The target is a bacterial dUTP diphosphatase.

Target sequence: MNKIAQFEKVSYEEFYKDWLKTFPNGTRDIAEIYNAIKLPRRATKGSAGYDFYTPIDLKLAPQETVLIPTGIRVKMEEDYVLMLFPRSGLGFKYRLQMNNTVGIIDSDYYHADNEGHIFCKLTNDTNENKTVEIANGQGMLQGIFVSFGITVDDEVGAVRTGGFGSTTK

Starting minibinder sequence: GEEELKREAREVVEEANELVRYSDNPIFNDKHRAILNRIESMLERVVSYIKRTGSDDEELIDLAIKLPLLADFFLYLIRKEEKRRQ

All structures and outcomes described here are computed predictions, and none has been tested experimentally.

The first mutant carries the swaps D72E, Y76R and K80T in helix 3 of the binder. In the starting design, the initial template, D72 hydrogen-bonds to target Y12 near the like-charged target D29, Y76 rests against target A31, E32 and N35, and K80 grazes target N35. With these swaps, the binder is predicted to bind far less tightly. No reliable pose emerges. Replacing the aromatic ring at position 76 may cost useful packing, but the swaps cannot be judged separately.

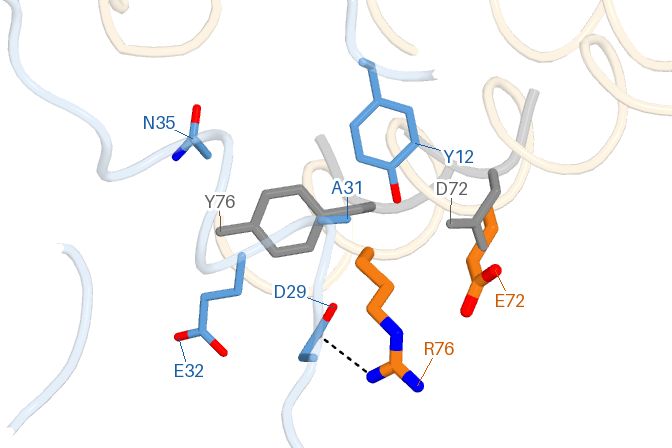
Y76R and D72E near target Y12, D29, A31, E32 and N35, with old side chains in gray, new ones in orange and target residues in blue. Only one of the repeated predictions is pictured each time, with dashes for its possible hydrogen bonds; only those that persist from model to model count as bonds in the text.

The next mutant combines K66H, D72M and Y76N. Binder K66 lies against target E13, D72 bonds to target Y12, and Y76 covers target A31, E32 and N35. The modelled grip of this variant on the target loosens sharply. The binder cannot be placed with confidence. Methionine cannot keep aspartate's hydrogen bond and asparagine offers less surface than tyrosine, either of which could contribute.

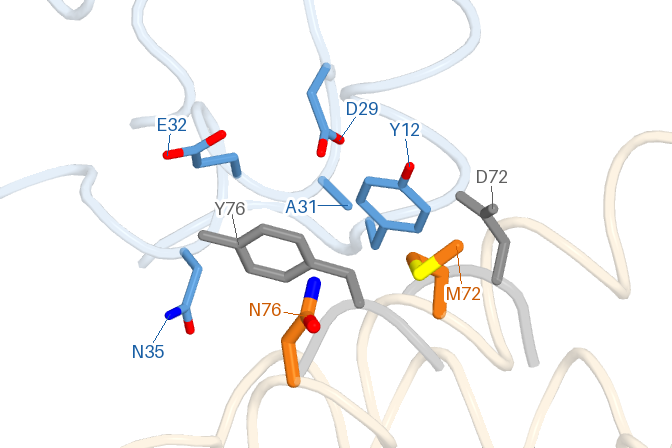
Y76N and D72M beside target Y12, D29, A31, E32 and N35.

V20L, L69H and F73A alter the binder's hydrophobic face. V20, in helix 1, touches target Y34; in helix 3, L69 meets target Y12, E13 and Y16, and F73 sits among target Y12, A31, Y34 and N35. This variant is predicted to be a much weaker binder than the template. Its position on the target is unresolved. A polar histidine and a small alanine probably cover this tyrosine-rich surface poorly.

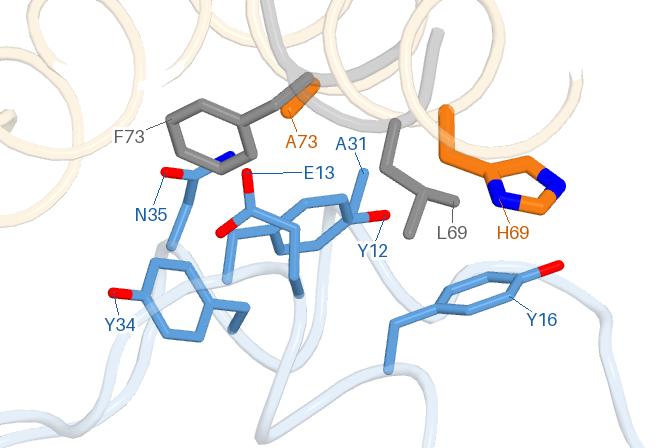
F73A and L69H with target Y12, E13, Y16, A31, Y34 and N35.

Another mutant carries K66R, F73Q and K80N, replacing the lysine against target E13, the ring between target Y12 and Y34, and the lysine that brushes target N35. If these swaps are introduced, binding is expected to weaken greatly. No dependable complex is obtained. Polar glutamine in place of the ring is a plausible cause, although the lysine swaps may share responsibility.

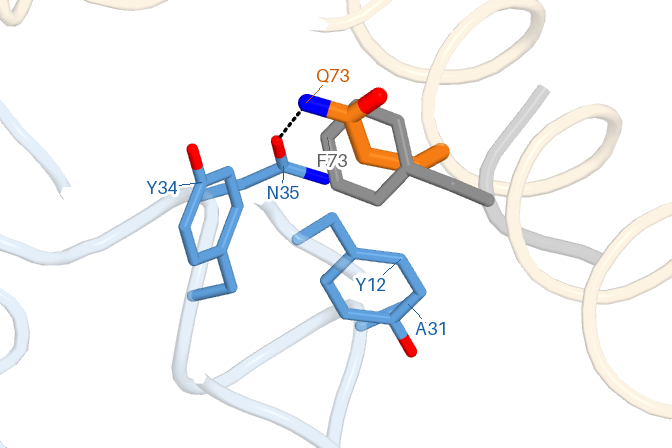
F73Q among target Y12, A31, Y34 and N35.

F73D alone changes the ring that contacts target Y12, A31, Y34 and N35. Its computed effect is to weaken binding severely. The binder finds no settled pose. Aspartate likely removes hydrophobic packing while adding a charge that is costly to bury. Together with the alanine and glutamine mutants, this suggests that position 73 needs a large nonpolar side chain.

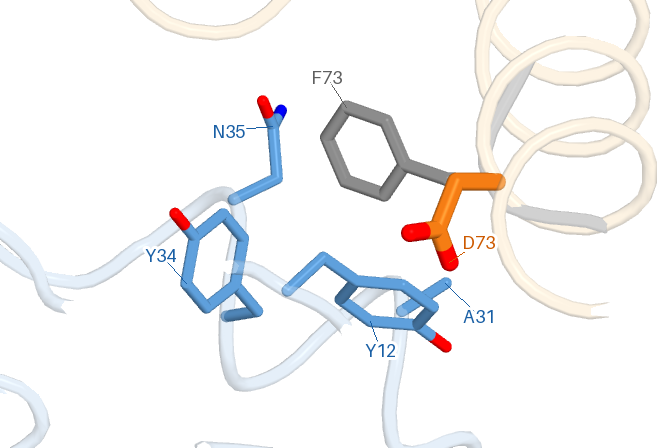
F73D laid onto the template's pose, with target Y12, A31, Y34 and N35.

N17R changes a helix 1 residue that only skims target S11 and E13. Were the binder to take on this swap, the predicted result would be a large improvement in binding. The arginine lies against target S11 and forms salt bridges with target E13 and E115, while binder D24 gains a hydrogen bond to target N35. Arginine's reach and positive charge probably suit these acidic neighbors. This mutant becomes the template.

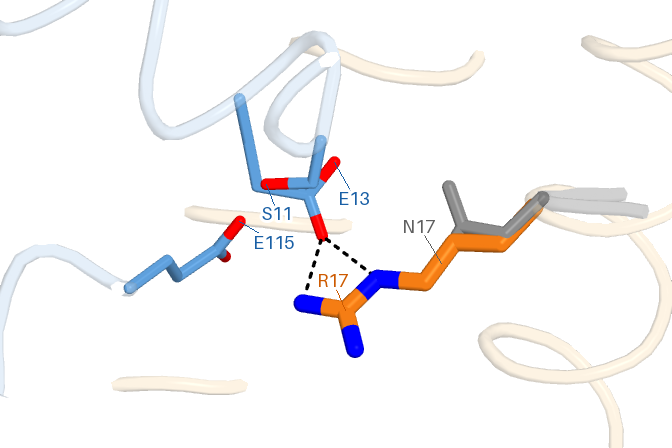
N17R with target S11, E13 and E115.

R17K, L69R and D72M are tried together. Binder R17 pairs with target E13 and E115, L69 contacts target E13 and Y16, and D72 hydrogen-bonds to target Y12. With these swaps, the binder appears in the prediction to bind far less tightly. There is no trustworthy pose to inspect. As with the L69H mutant, a polar side chain at position 69 may disrupt packing, but neither mutant isolates that change.

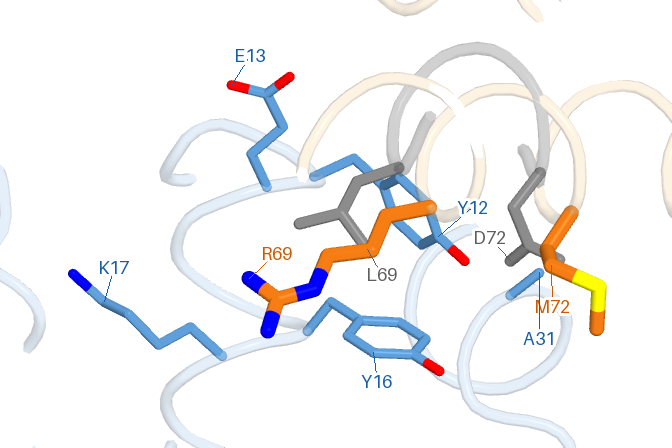
L69R and D72M near target Y12, E13, Y16, K17 and A31.

V20I and Y76L replace the valine touching target Y34 and the tyrosine spanning target A31, E32 and N35. The predicted grip of this variant loosens. I20 still touches target Y34, whereas L76 keeps target A31 and E32 but misses N35. Binder K80 gains a salt bridge to target E32, yet R17 loses its bridge to target E115, and D24 and D72 lose their hydrogen bonds to target N35 and Y12, respectively. The altered side-chain shapes may seat the binder less favorably.

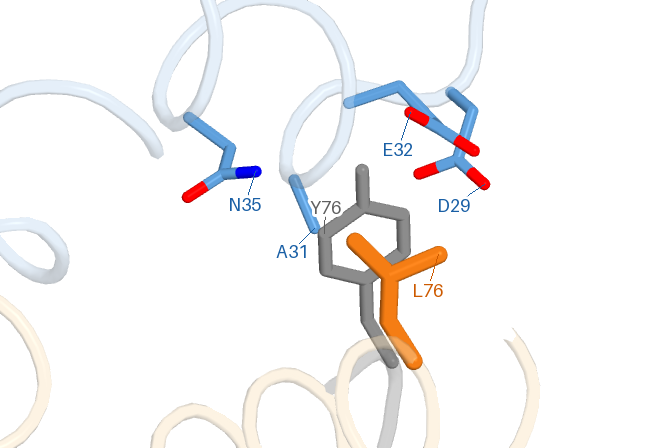
Y76L beside target D29, A31, E32 and N35.

R17N, S23Q and I78R restore the starting residue at position 17 and alter two others. R17 contacts target S11, E13 and E115, loop residue S23 hydrogen-bonds to target N35, and I78, in helix 3, has no lasting target contact. This variant is computed to be a much stronger binder than the template, and replaces it.

The pose shifts. N17 lies against target S11 and hydrogen-bonds to target E13 and the backbone of target Y12. Binder V20 and Q23 gain backbone hydrogen bonds to target K9, while R21 pairs backbone to backbone with that residue and rests on target E8. R78 makes no steady contact. The hydrogen bonds from D24 to target N35 and from D72 to target Y12 disappear, as does the contact of L70 with target E13. The new pairing with the target strand plausibly outweighs these losses and the lost R17 salt bridges, though no single swap can be credited.

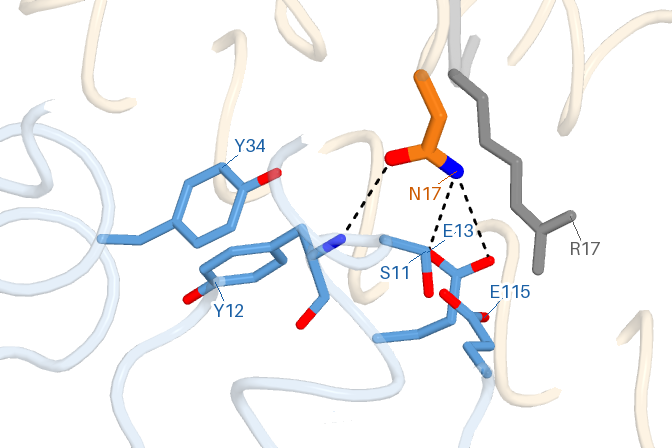
R17N with target S11, Y12, E13, Y34 and E115.

D56K reverses the charge of a binder loop residue that has no persistent contact with the target. If it is introduced, binding is predicted to stay about the same. The lysine also finds no steady partner, which probably explains the indifference. The template keeps D56.

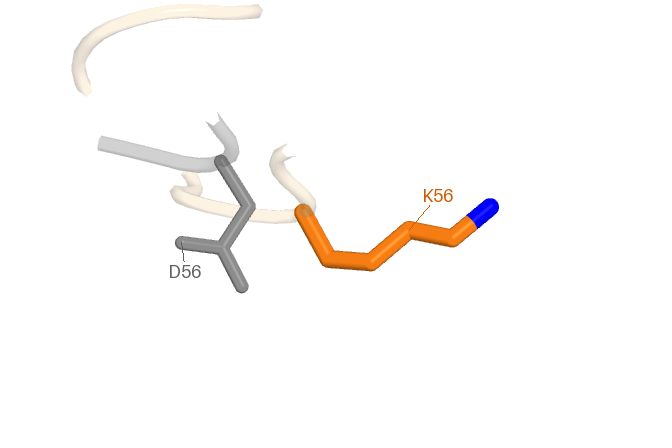
D56K, with no target residue close enough to be drawn.

The next mutant carries R21H, N25H and K66R. Besides its backbone pairing with target K9, R21 lies against target E8 and forms a salt bridge with it, near the like-charged target R73. N25 hydrogen-bonds to the backbone of target N35, and K66 touches target E13. What these swaps do to predicted binding is weaken it. H21 keeps the backbone pairing but loses target E8, and H25 trades its hydrogen bond for contact with target A36 and K38. R66 forms a salt bridge with target E13, and binder L70 and D72 regain their earlier contacts, but these gains apparently fail to offset the losses in the loop.

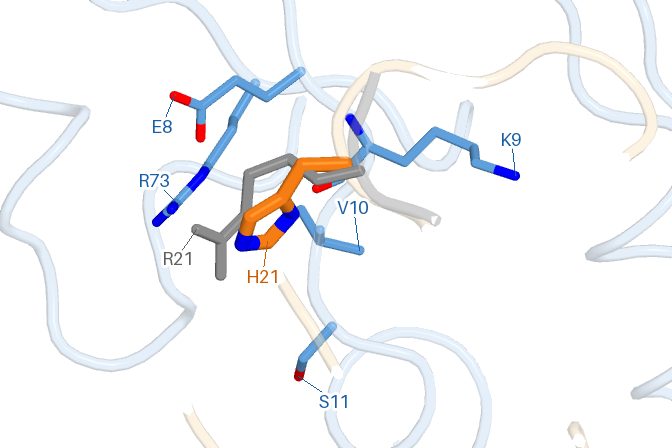
R21H alongside target E8, K9, V10, S11 and R73.

Y22F and Y76R replace two binder tyrosines. Loop residue Y22 lies over target Q6 and E8 and hydrogen-bonds to the latter, while Y76 covers target A31, E32 and N35. Were the binder to take on both, the expected result would be a large loss of binding. F22 keeps the packing without the hydrogen bond, and R76 exchanges its packing for a salt bridge to target D29. Binder N25 gains a backbone pairing with target N35, but V20 loses its bond to target K9. The missing hydroxyl, the missing ring at position 76, or both may be responsible.

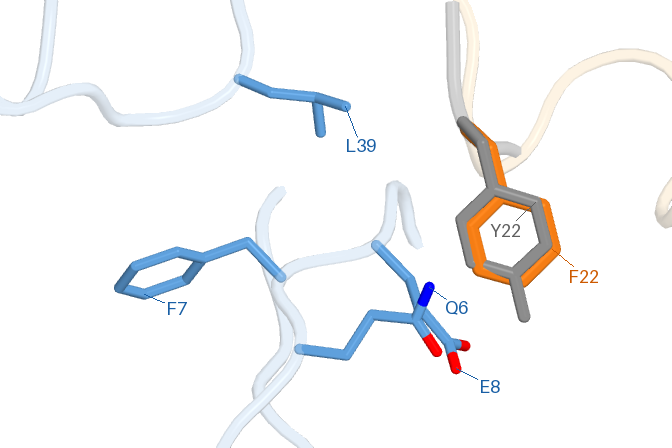
Y22F near target Q6, F7, E8 and L39.

V20F, R21P and N25Q span the end of helix 1 and the following loop. V20 touches target Y34, both V20 and R21 bond through their backbones to target K9, R21 pairs with target E8, and N25 bonds to the backbone of target N35. With these swaps, the binder is modelled as binding far less tightly. No convincing placement results. Proline lacks a backbone amide hydrogen and may break the strand pairing, while phenylalanine may crowd the space valine fills.

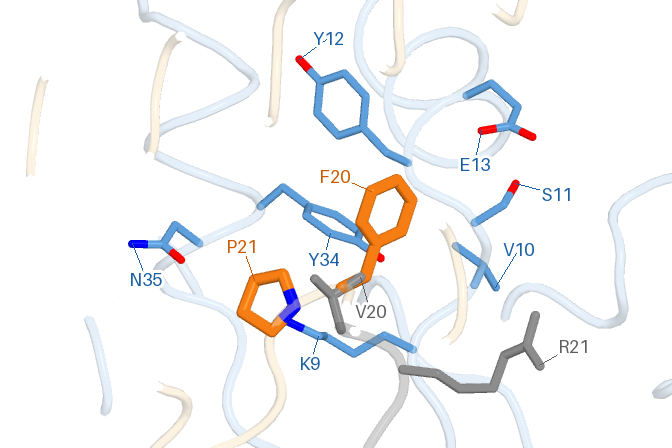
R21P and V20F laid onto the template's pose, with target K9, V10, S11, Y12, E13, Y34 and N35.

N25S and F74Y change the loop residue bonded to the backbone of target N35 and a helix 3 residue without stable target contact. The computed grip of this variant tightens, and it becomes the template. S25 keeps the hydrogen bond, and Y74 still makes no steady contact. Binder R21 now also rests against target K9, while V20 leaves target Y34. The smaller serine may let the loop settle better, but the contacts do not clearly explain the gain or assign it to either swap.

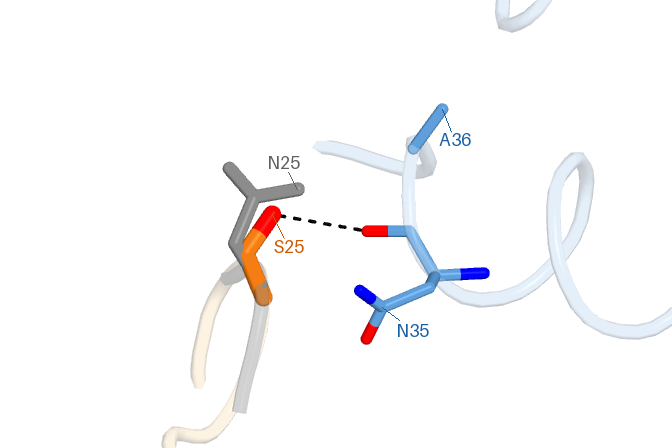
N25S beside target N35 and A36.

R21F and Y22M replace neighbors facing the target strand. R21 contacts target E8 and K9, and Y22 contacts target Q6 and E8; they hold that glutamate by a salt bridge and a hydrogen bond, respectively. This variant is predicted to be a far weaker binder than the template. F21 retains the packing and backbone pairing but no salt bridge, and M22 reaches only target Q6. Nonpolar side chains probably leave the charge of target E8 poorly compensated.

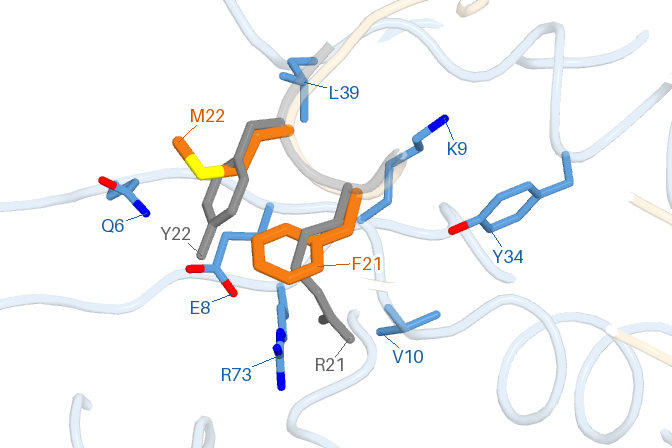
R21F and Y22M with target Q6, E8, K9, V10, Y34, L39 and R73.

D24L replaces a loop aspartate that lies against target K38, hydrogen-bonds to the backbone of target L39 and forms a salt bridge with target R41. If it is introduced, binding is expected to weaken greatly. Leucine keeps only the contact with target K38, and binder Y22 slips off target Q6. Because the swap is isolated, it points to the carboxylate as important at this basic target loop.

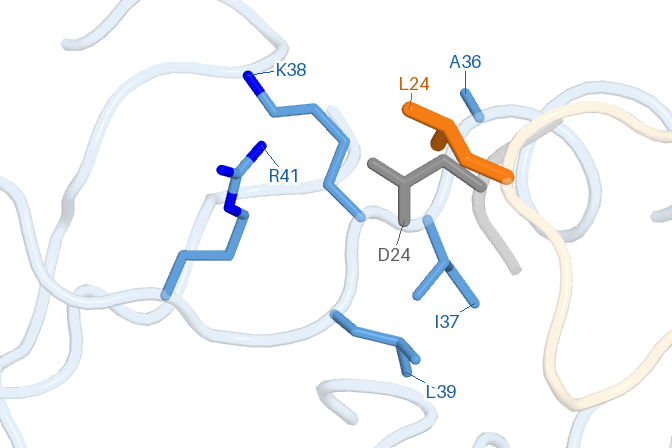
D24L near target A36, I37, K38, L39 and R41.

The best-ranked design overall carries S23Q, N25S, F74Y and I78R relative to the start. It is predicted to bind far better than the starting design, with a confidently modelled interface.

Final sequence: GEEELKREAREVVEEANELVRYQDSPIFNDKHRAILNRIESMLERVVSYIKRTGSDDEELIDLAIKLPLLADFYLYLRRKEEKRRQ

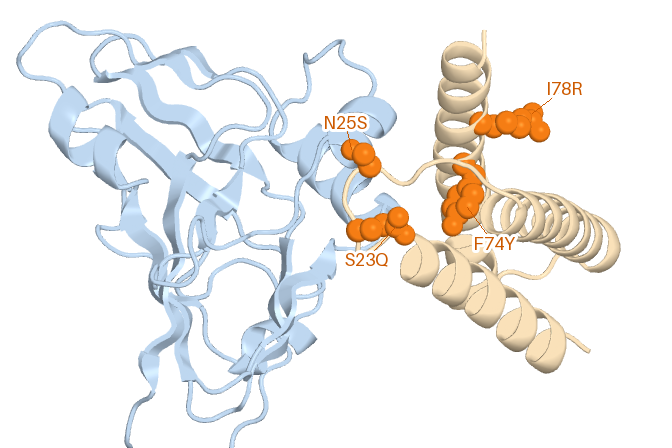
The final complex, with the target in pale blue, the binder in pale orange and side chains that differ from the start as orange spheres.

The predictions favor a binder whose residues 20 to 25 run along the target, with a backbone able to hydrogen-bond to target K9. They favor R21 and Y22 as polar partners for target E8, an acidic D24 for target L39 and R41, and a small hydrogen-bonding residue at position 25 for the backbone of target N35. At position 17, arginine helps in the initial pose, while asparagine serves in the shifted one. Q23 and R78 are supported only together, as are S25 and Y74. On helix 3, the predictions favor a large nonpolar side chain at position 73 against target Y12 and Y34, flanked by L69 and Y76, although the evidence for these neighbors comes from combined swaps. They argue against aspartate at position 73 and leucine at position 24 and, less directly, against polar residues at 69, loss of the ring at 76, proline at 21 and swaps that deprive target E8 of its polar partners.